Designing a minibinder against a HEAT repeat protein

The chemical problem at this site was to cover exposed hydrophobic side chains while satisfying the charges around them. The target, a HEAT repeat domain-containing protein from a Dehalococcoidia bacterium, presented a helical face where phenylalanine, methionine and leucine lay among basic and acidic residues. Every structure and binding outcome here was computed, not measured.

Target sequence: MKDIAELTKQLGEKDSGMRRSAAELLGSTADETVIDALIPVLKDENRFVRQEAVLALKKIGGSRAAEHLTQALNTEKNEFVRDFIKMALERLQSKESASS

Starting binder, 93 residues: SEIERLEREAERLLAEVKRIARRIEREQGVPLLDYGAETEEEIDDMLMDAMPRLPELLEEVEETDLEAAAEIRRLMRLIRQAYDVLQRVHRLQ

Folding the sequences together gives this model.
Amino acid sequence: MKDIAELTKQLGEKDSGMRRSAAELLGSTADETVIDALIPVLKDENRFVRQEAVLALKKIGGSRAAEHLTQALNTEKNEFVRDFIKMALERLQSKESASS
Amino acid sequence: SEIERLEREAERLLAEVKRIARRIEREQGVPLLDYGAETEEEIDDMLMDAMPRLPELLEEVEETDLEAAAEIRRLMRLIRQAYDVLQRVHRLQ
């Protein structure tokens, strides 16, 4: 299993498939420490990489993930990615309510 | 009750999502959904995981196969509708 440092380095690869894979695996850690590495990925030039970062942040959860997804919505121009961010935020809000 | 009504609506929408997804998967030769999803979390993940794939597929076909493009757009709308109903059910529980 690749560690977080190796996956974070992979987020800088030229191949968007490599960047998508790294974002996916970082999200699967369910570890809030990786949120900082994923924030710049929300601005990746490739919209599919941006979508993967959104999914990764949704899987990690927490108020920091929700805050950065809200901020990403302010700058994201692709309507599919925008809607995907909204879906992720809705799920995060649902999880908070269920835990109460 | 409102929860029971929403759950029935979600089940209907999910059935339609699966039916249309299976057709698109067969026609385009790509996997879209995890049909084994049963728990709330698994179903939510199934819908969320499909959404990144659909715009990519749509981009591949929209200029050459208008019927496929329309079906993919319909699937995207249905997934969004099912997701919205499920999130409302989650909030009411």

The binder met the target with its second and third helices. Each variant was built on, and compared with, the best design so far, called the template.

For the variant with E41Y and M51Q, binding probably deteriorated. In helix 2, the binder's Glu41 had only grazed target Arg91, while Met51 had rested against target Phe84 and Met87. The variant could not be placed reliably. A polar amide may suit that greasy patch poorly, but neither edit was tested alone.

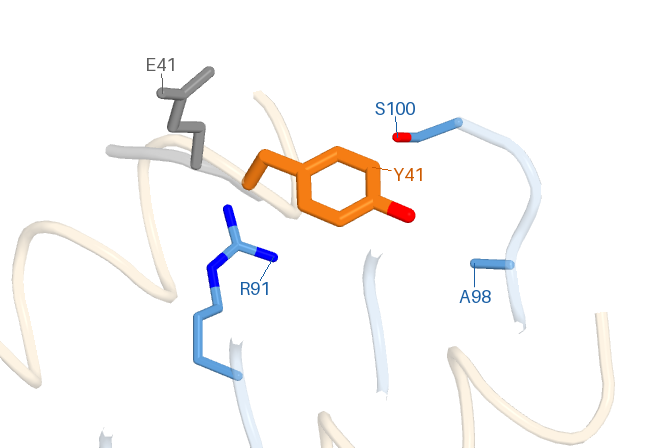
E41Y near target Arg91, Ala98 and Ser100, with the old side chain gray, the new one orange and target residues blue. Each close-up shows one of several predicted models, with close polar atoms joined by dashes; the text counts only contacts that most of the models share.

P55G, in helix 2, gave a predicted gain in binding and became the template. The binder's proline had leaned on target Phe80, whereas glycine just brushed target Phe48. The contacts did not explain the gain, though removing a proline may have relaxed the helix.

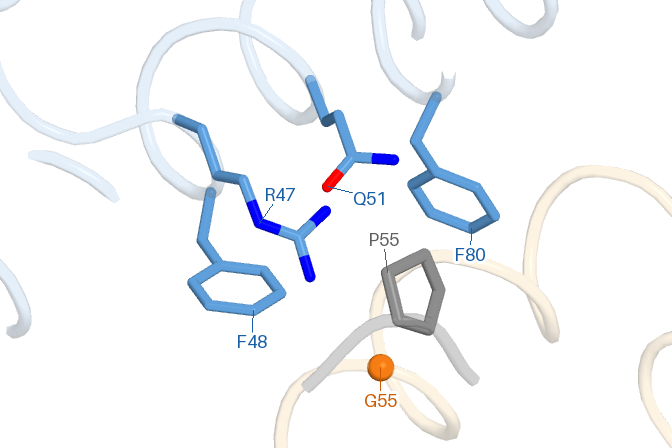
P55G with target Arg47, Phe48, Gln51 and Phe80.

According to the model, R23E with D44S increased binding, and both were kept. Position 23, in helix 1, made no lasting target contact either way. In helix 2, Ser44 still lay against target Arg91 but gave up the aspartate's salt bridge. The binder's Asp45 now paired with that arginine, Tyr83 packed against it, and His90 hydrogen-bonded to the backbone of target Ser94. This rearrangement may have helped, but the credit could not be divided between the edits.

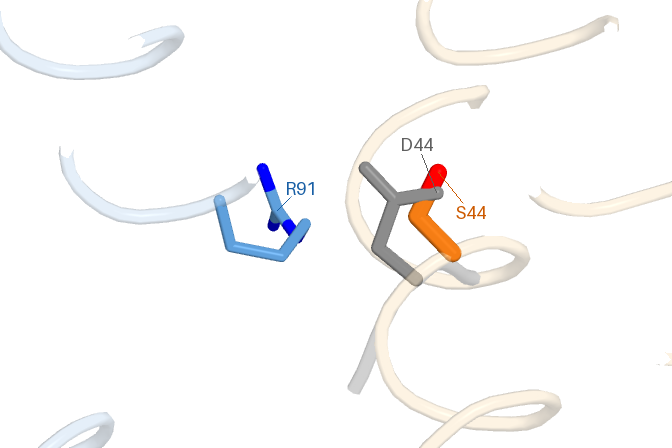
D44S with target Arg91.

D45Y was evaluated next, and the prediction was strongly unfavorable. The binder's Asp45, in helix 2, had bridged target Lys58 and Arg91, and with tyrosine no dependable complex emerged. A bulky neutral ring presumably could not replace a carboxylate between two positive charges.

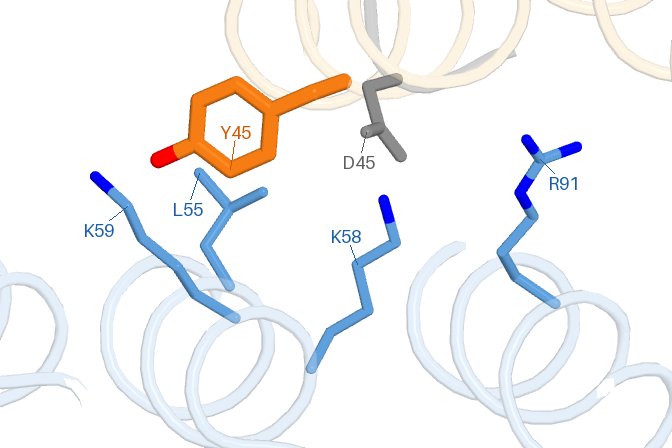
D45Y with target Leu55, Lys58, Lys59 and Arg91.

E56D with D84L was computed to bind much more weakly. In helix 2, the shorter Asp56 still touched target Phe48 but lost the salt bridge to target Arg20. In helix 3, Leu84 packed against target Glu90, removing a like-charge pairing. Packing against target Gln51, Met87 and Arg91 also thinned. Any benefit from relieving the repulsion was evidently outweighed, though the two effects were not separated.

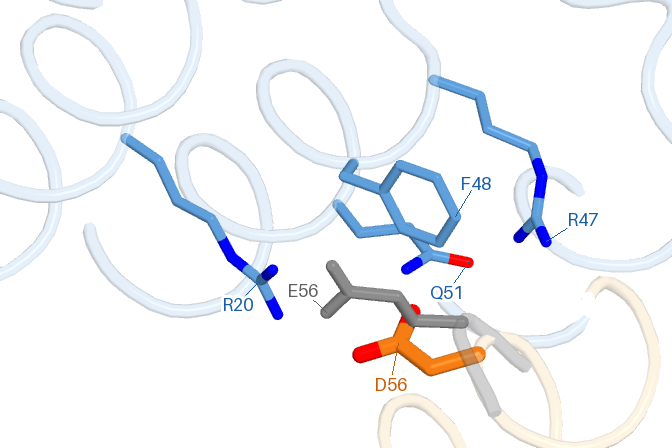
E56D with target Arg20, Arg47, Phe48 and Gln51.

Against the template, Y83H lost on predicted affinity. Histidine at this helix 3 position still contacted target Met87 and Arg91, but lacked tyrosine's hydrogen bond to the Met87 backbone. The binder's Met51 also slipped off Met87. The smaller, more polar ring may have fitted this spot less well.

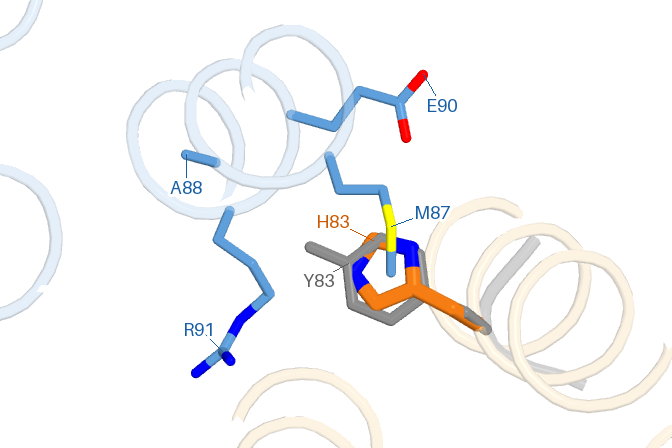
Y83H with target Met87, Ala88, Glu90 and Arg91.

With H90R, binding probably stayed about the same, so the template stood. Near the end of helix 3, histidine had touched target Ser94 and Ala98 and bonded to the Ser94 backbone. Arginine also bonded to Ser94, but brought positive charge near target Arg91, and the binder's Gln87 lost its own Ser94 bond. This edge of the interface seemed tolerant.

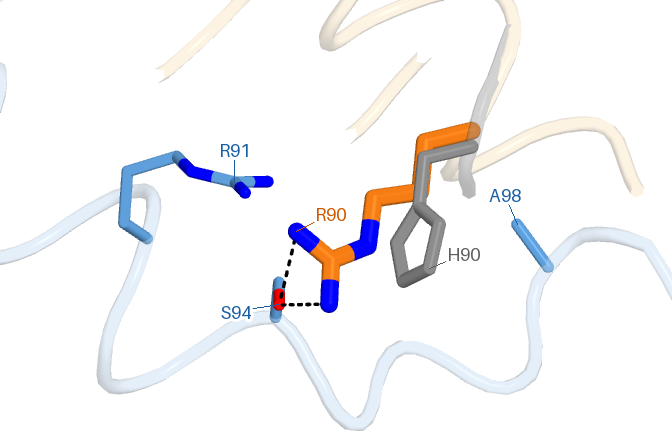
H90R with target Arg91, Ser94 and Ala98.

For E56Q, the computed result was a loss relative to the template. Glutamine kept the contact with target Phe48 but could not form a salt bridge with target Arg20, and distant hydrogen bonds to target Ser94 vanished too. Since glutamine is nearly glutamate's shape, the missing charge was the likely cause.

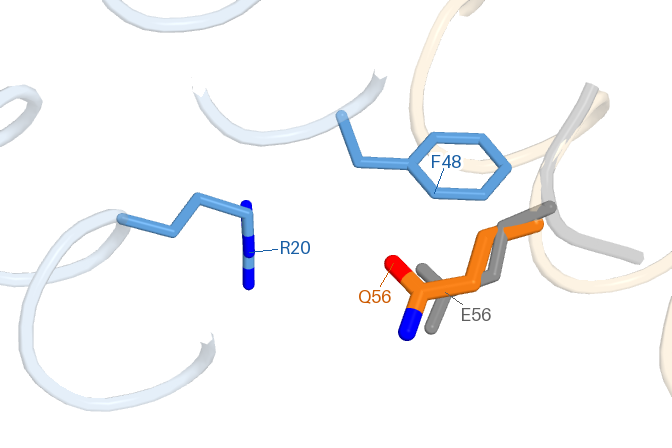
E56Q with target Arg20 and Phe48.

In the model, E56V decreased binding. Valine likewise touched target Phe48 without pairing with Arg20, and the binder's Pro52 left target Gln51. All three replacements at position 56 had kept the phenylalanine contact and lost the salt bridge, suggesting a need for both glutamate's charge and its reach.

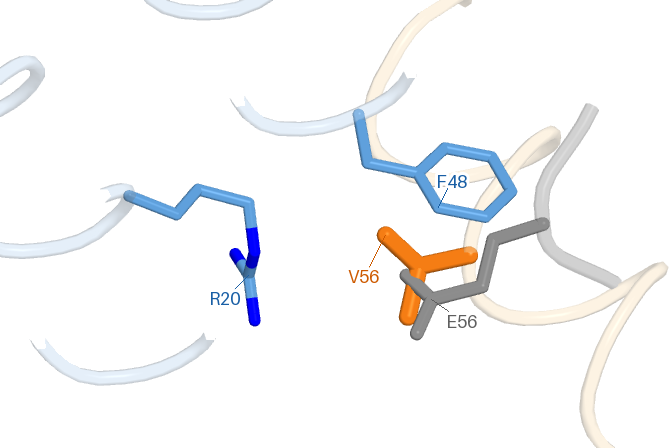
E56V with target Arg20 and Phe48.

The computed verdict on M48A was strongly unfavorable. The binder's Met48, in helix 2, had nestled among target Lys58, Phe84, Met87 and Ala88. Alanine only skimmed Lys58, Met87 and Arg91, probably leaving a hollow in the hydrophobic center. A new salt bridge from binder Asp49 to target Lys58 did not compensate.

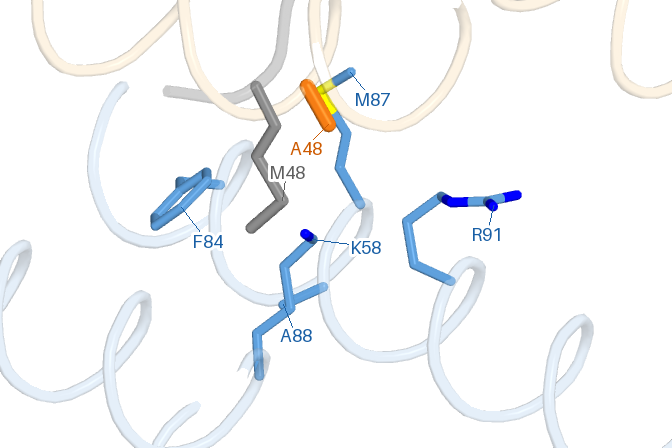
M48A with target Lys58, Phe84, Met87, Ala88 and Arg91.

D49E was predicted to bind more tightly and was carried forward. Both acids at this helix 2 position lay against target Leu55. Elsewhere, the binder's His90 traded its packing and backbone bond at target Ser94 for a different hydrogen bond to that residue, and Gln87 let go of it. The contacts gave no clear reason, though glutamate generally favors helices more than aspartate does.

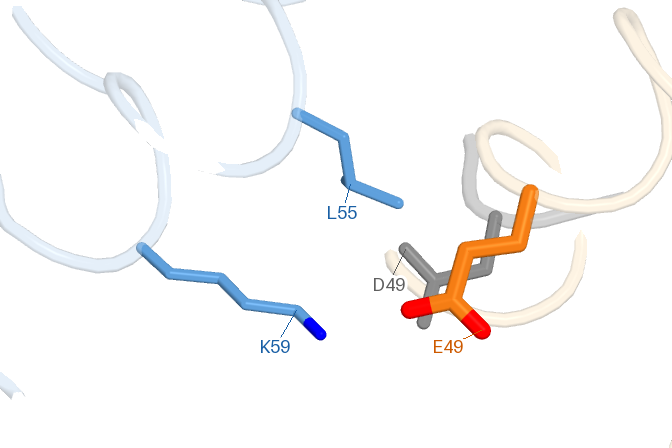
D49E with target Leu55 and Lys59.

R80I lost heavily to the new template on predicted affinity. The binder's Arg80, in helix 3, had lain across target Asp83 and Met87 while forming a salt bridge with Asp83. Isoleucine merely touched Asp83, probably leaving that acid without a partner. The binder's Asp45 and Tyr83 also disengaged from target Arg91, and a few new contacts did not offset this.

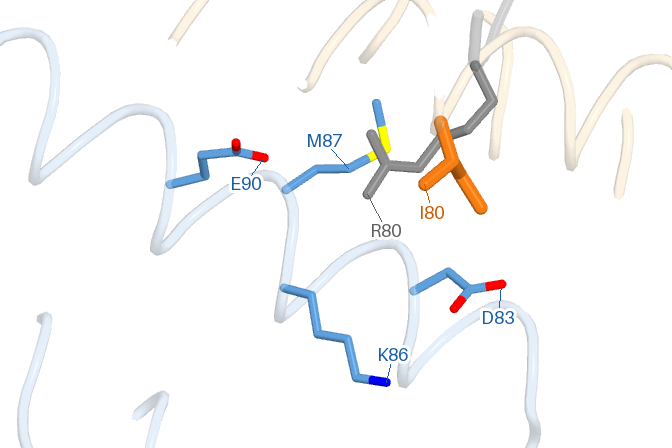
R80I with target Asp83, Lys86, Met87 and Glu90.

For Y83L, binding probably remained about level, and tyrosine was retained. Leucine kept the packing on target Met87 but lost the backbone hydrogen bond and the Arg91 contact. The binder shifted: its Glu40 replaced Asp45 as the partner of target Arg91, and its Pro52 moved from target Phe84 to Phe48 and Glu52. Tyrosine's hydrogen bond thus seemed dispensable, at least in this altered pose.

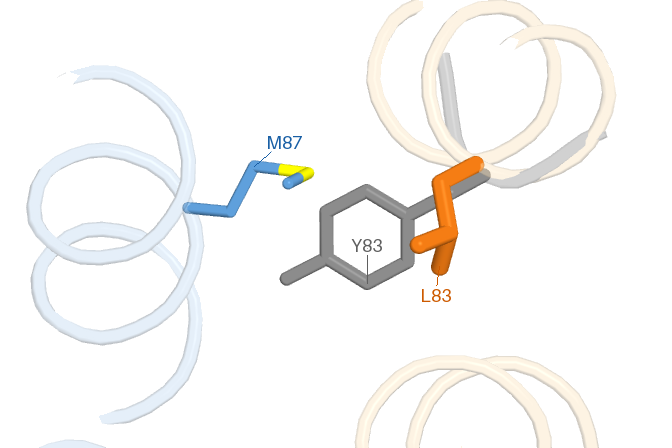
Y83L with target Met87, the old binder laid onto the new pose.

For Y83K, the prediction was a large loss, with no trustworthy binding geometry. Lysine would have put a positive charge where tyrosine had met target Met87 and Arg91. Together with the histidine and leucine results, this suggested that the position preferred a sizeable, mostly nonpolar side chain.

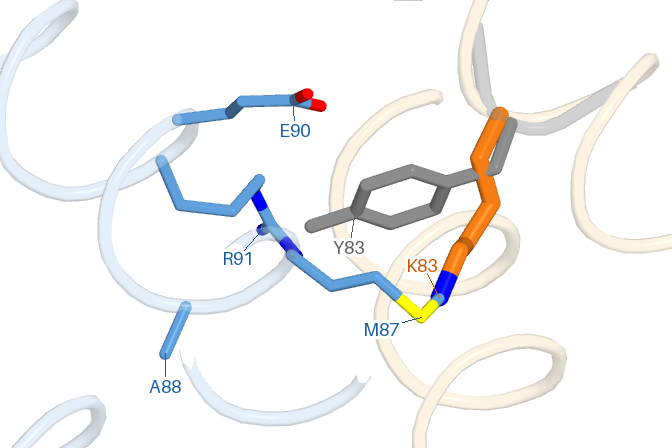
Y83K with target Met87, Ala88, Glu90 and Arg91, the variant laid onto the earlier design's pose.

According to the model, M76F sharply decreased binding. Both side chains at this helix 3 position contacted target Phe80, and the binder's Arg80 lost its packing on target Asp83. So small a change hardly explained the drop, although a rigid ring may not have settled where flexible methionine could.

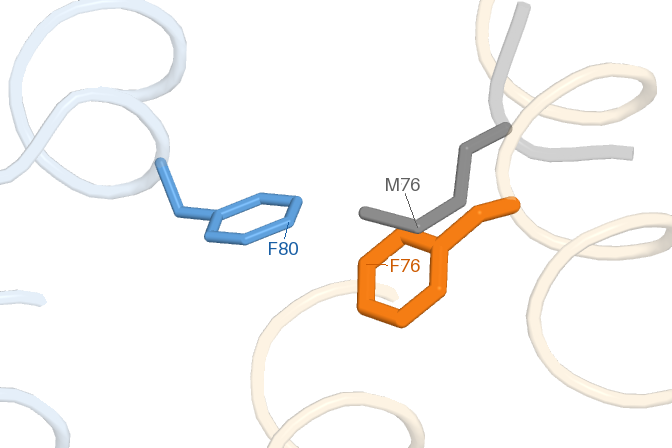
M76F with target Phe80.

R80L was judged strongly unfavorable for predicted binding. Leucine preserved packing on both target Asp83 and Met87, but not the salt bridge, and contacts with target Leu55, Gln51 and Arg91 fell away. As with isoleucine, hydrophobic bulk apparently could not stand in for the charge pair.

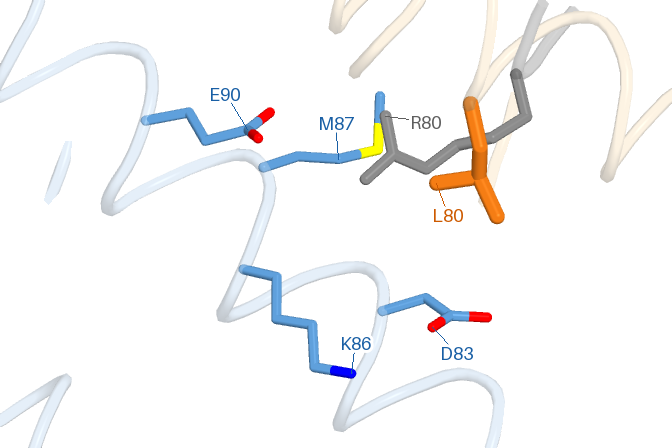
R80L with target Asp83, Lys86, Met87 and Glu90.

D45W was computed to bind far more weakly. Tryptophan removed the carboxylate that had linked target Lys58 and Arg91, and the binder's placement became uncertain. This echoed tyrosine, though neither ring distinguished lost charge from excess bulk.

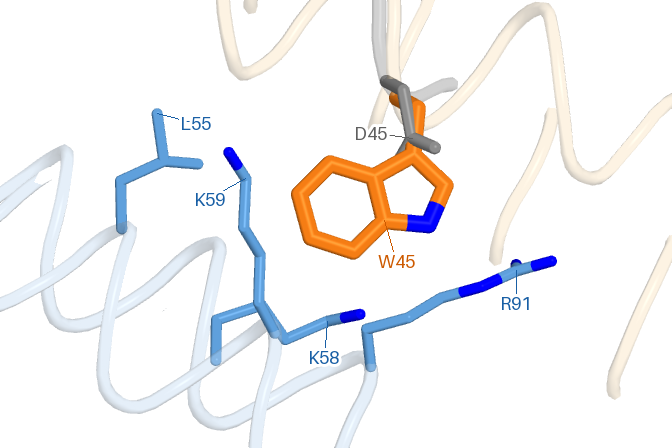
D45W with target Leu55, Lys58, Lys59 and Arg91.

The best design overall combined R23E, D44S, D49E and P55G. It was predicted to bind far better than the start, with a confidently modelled interface.

Final binder: SEIERLEREAERLLAEVKRIAREIEREQGVPLLDYGAETEEEISDMLMEAMPRLGELLEEVEETDLEAAAEIRRLMRLIRQAYDVLQRVHRLQ

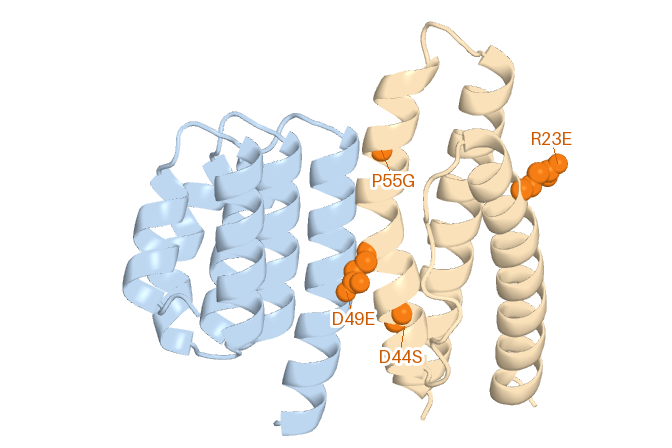
The final complex, with the target pale blue, the binder pale orange and side chains that differ from the start as orange spheres.

The predictions favored a hydrophobic center flanked by matched charges. On the binder, that meant a long nonpolar side chain at Met48 against target Phe84 and Met87, probably supported by Met51, with flexible Met76 on target Phe80 and tyrosine or leucine at 83 on target Met87. Around these, they favored Asp45 between target Lys58 and Arg91, Glu56 reaching target Arg20, and Arg80 paired with target Asp83. Binder Glu59 also paired with target Arg47, but went untested. Glycine at 55 and glutamate at 49 were preferred, as was Ser44 together with Glu23, while position 90 accepted histidine or arginine. The changes to avoid were aromatics at 45, phenylalanine at 76, a small residue at 48, lysine or histidine at 83, and losing the charge at 56 or 80.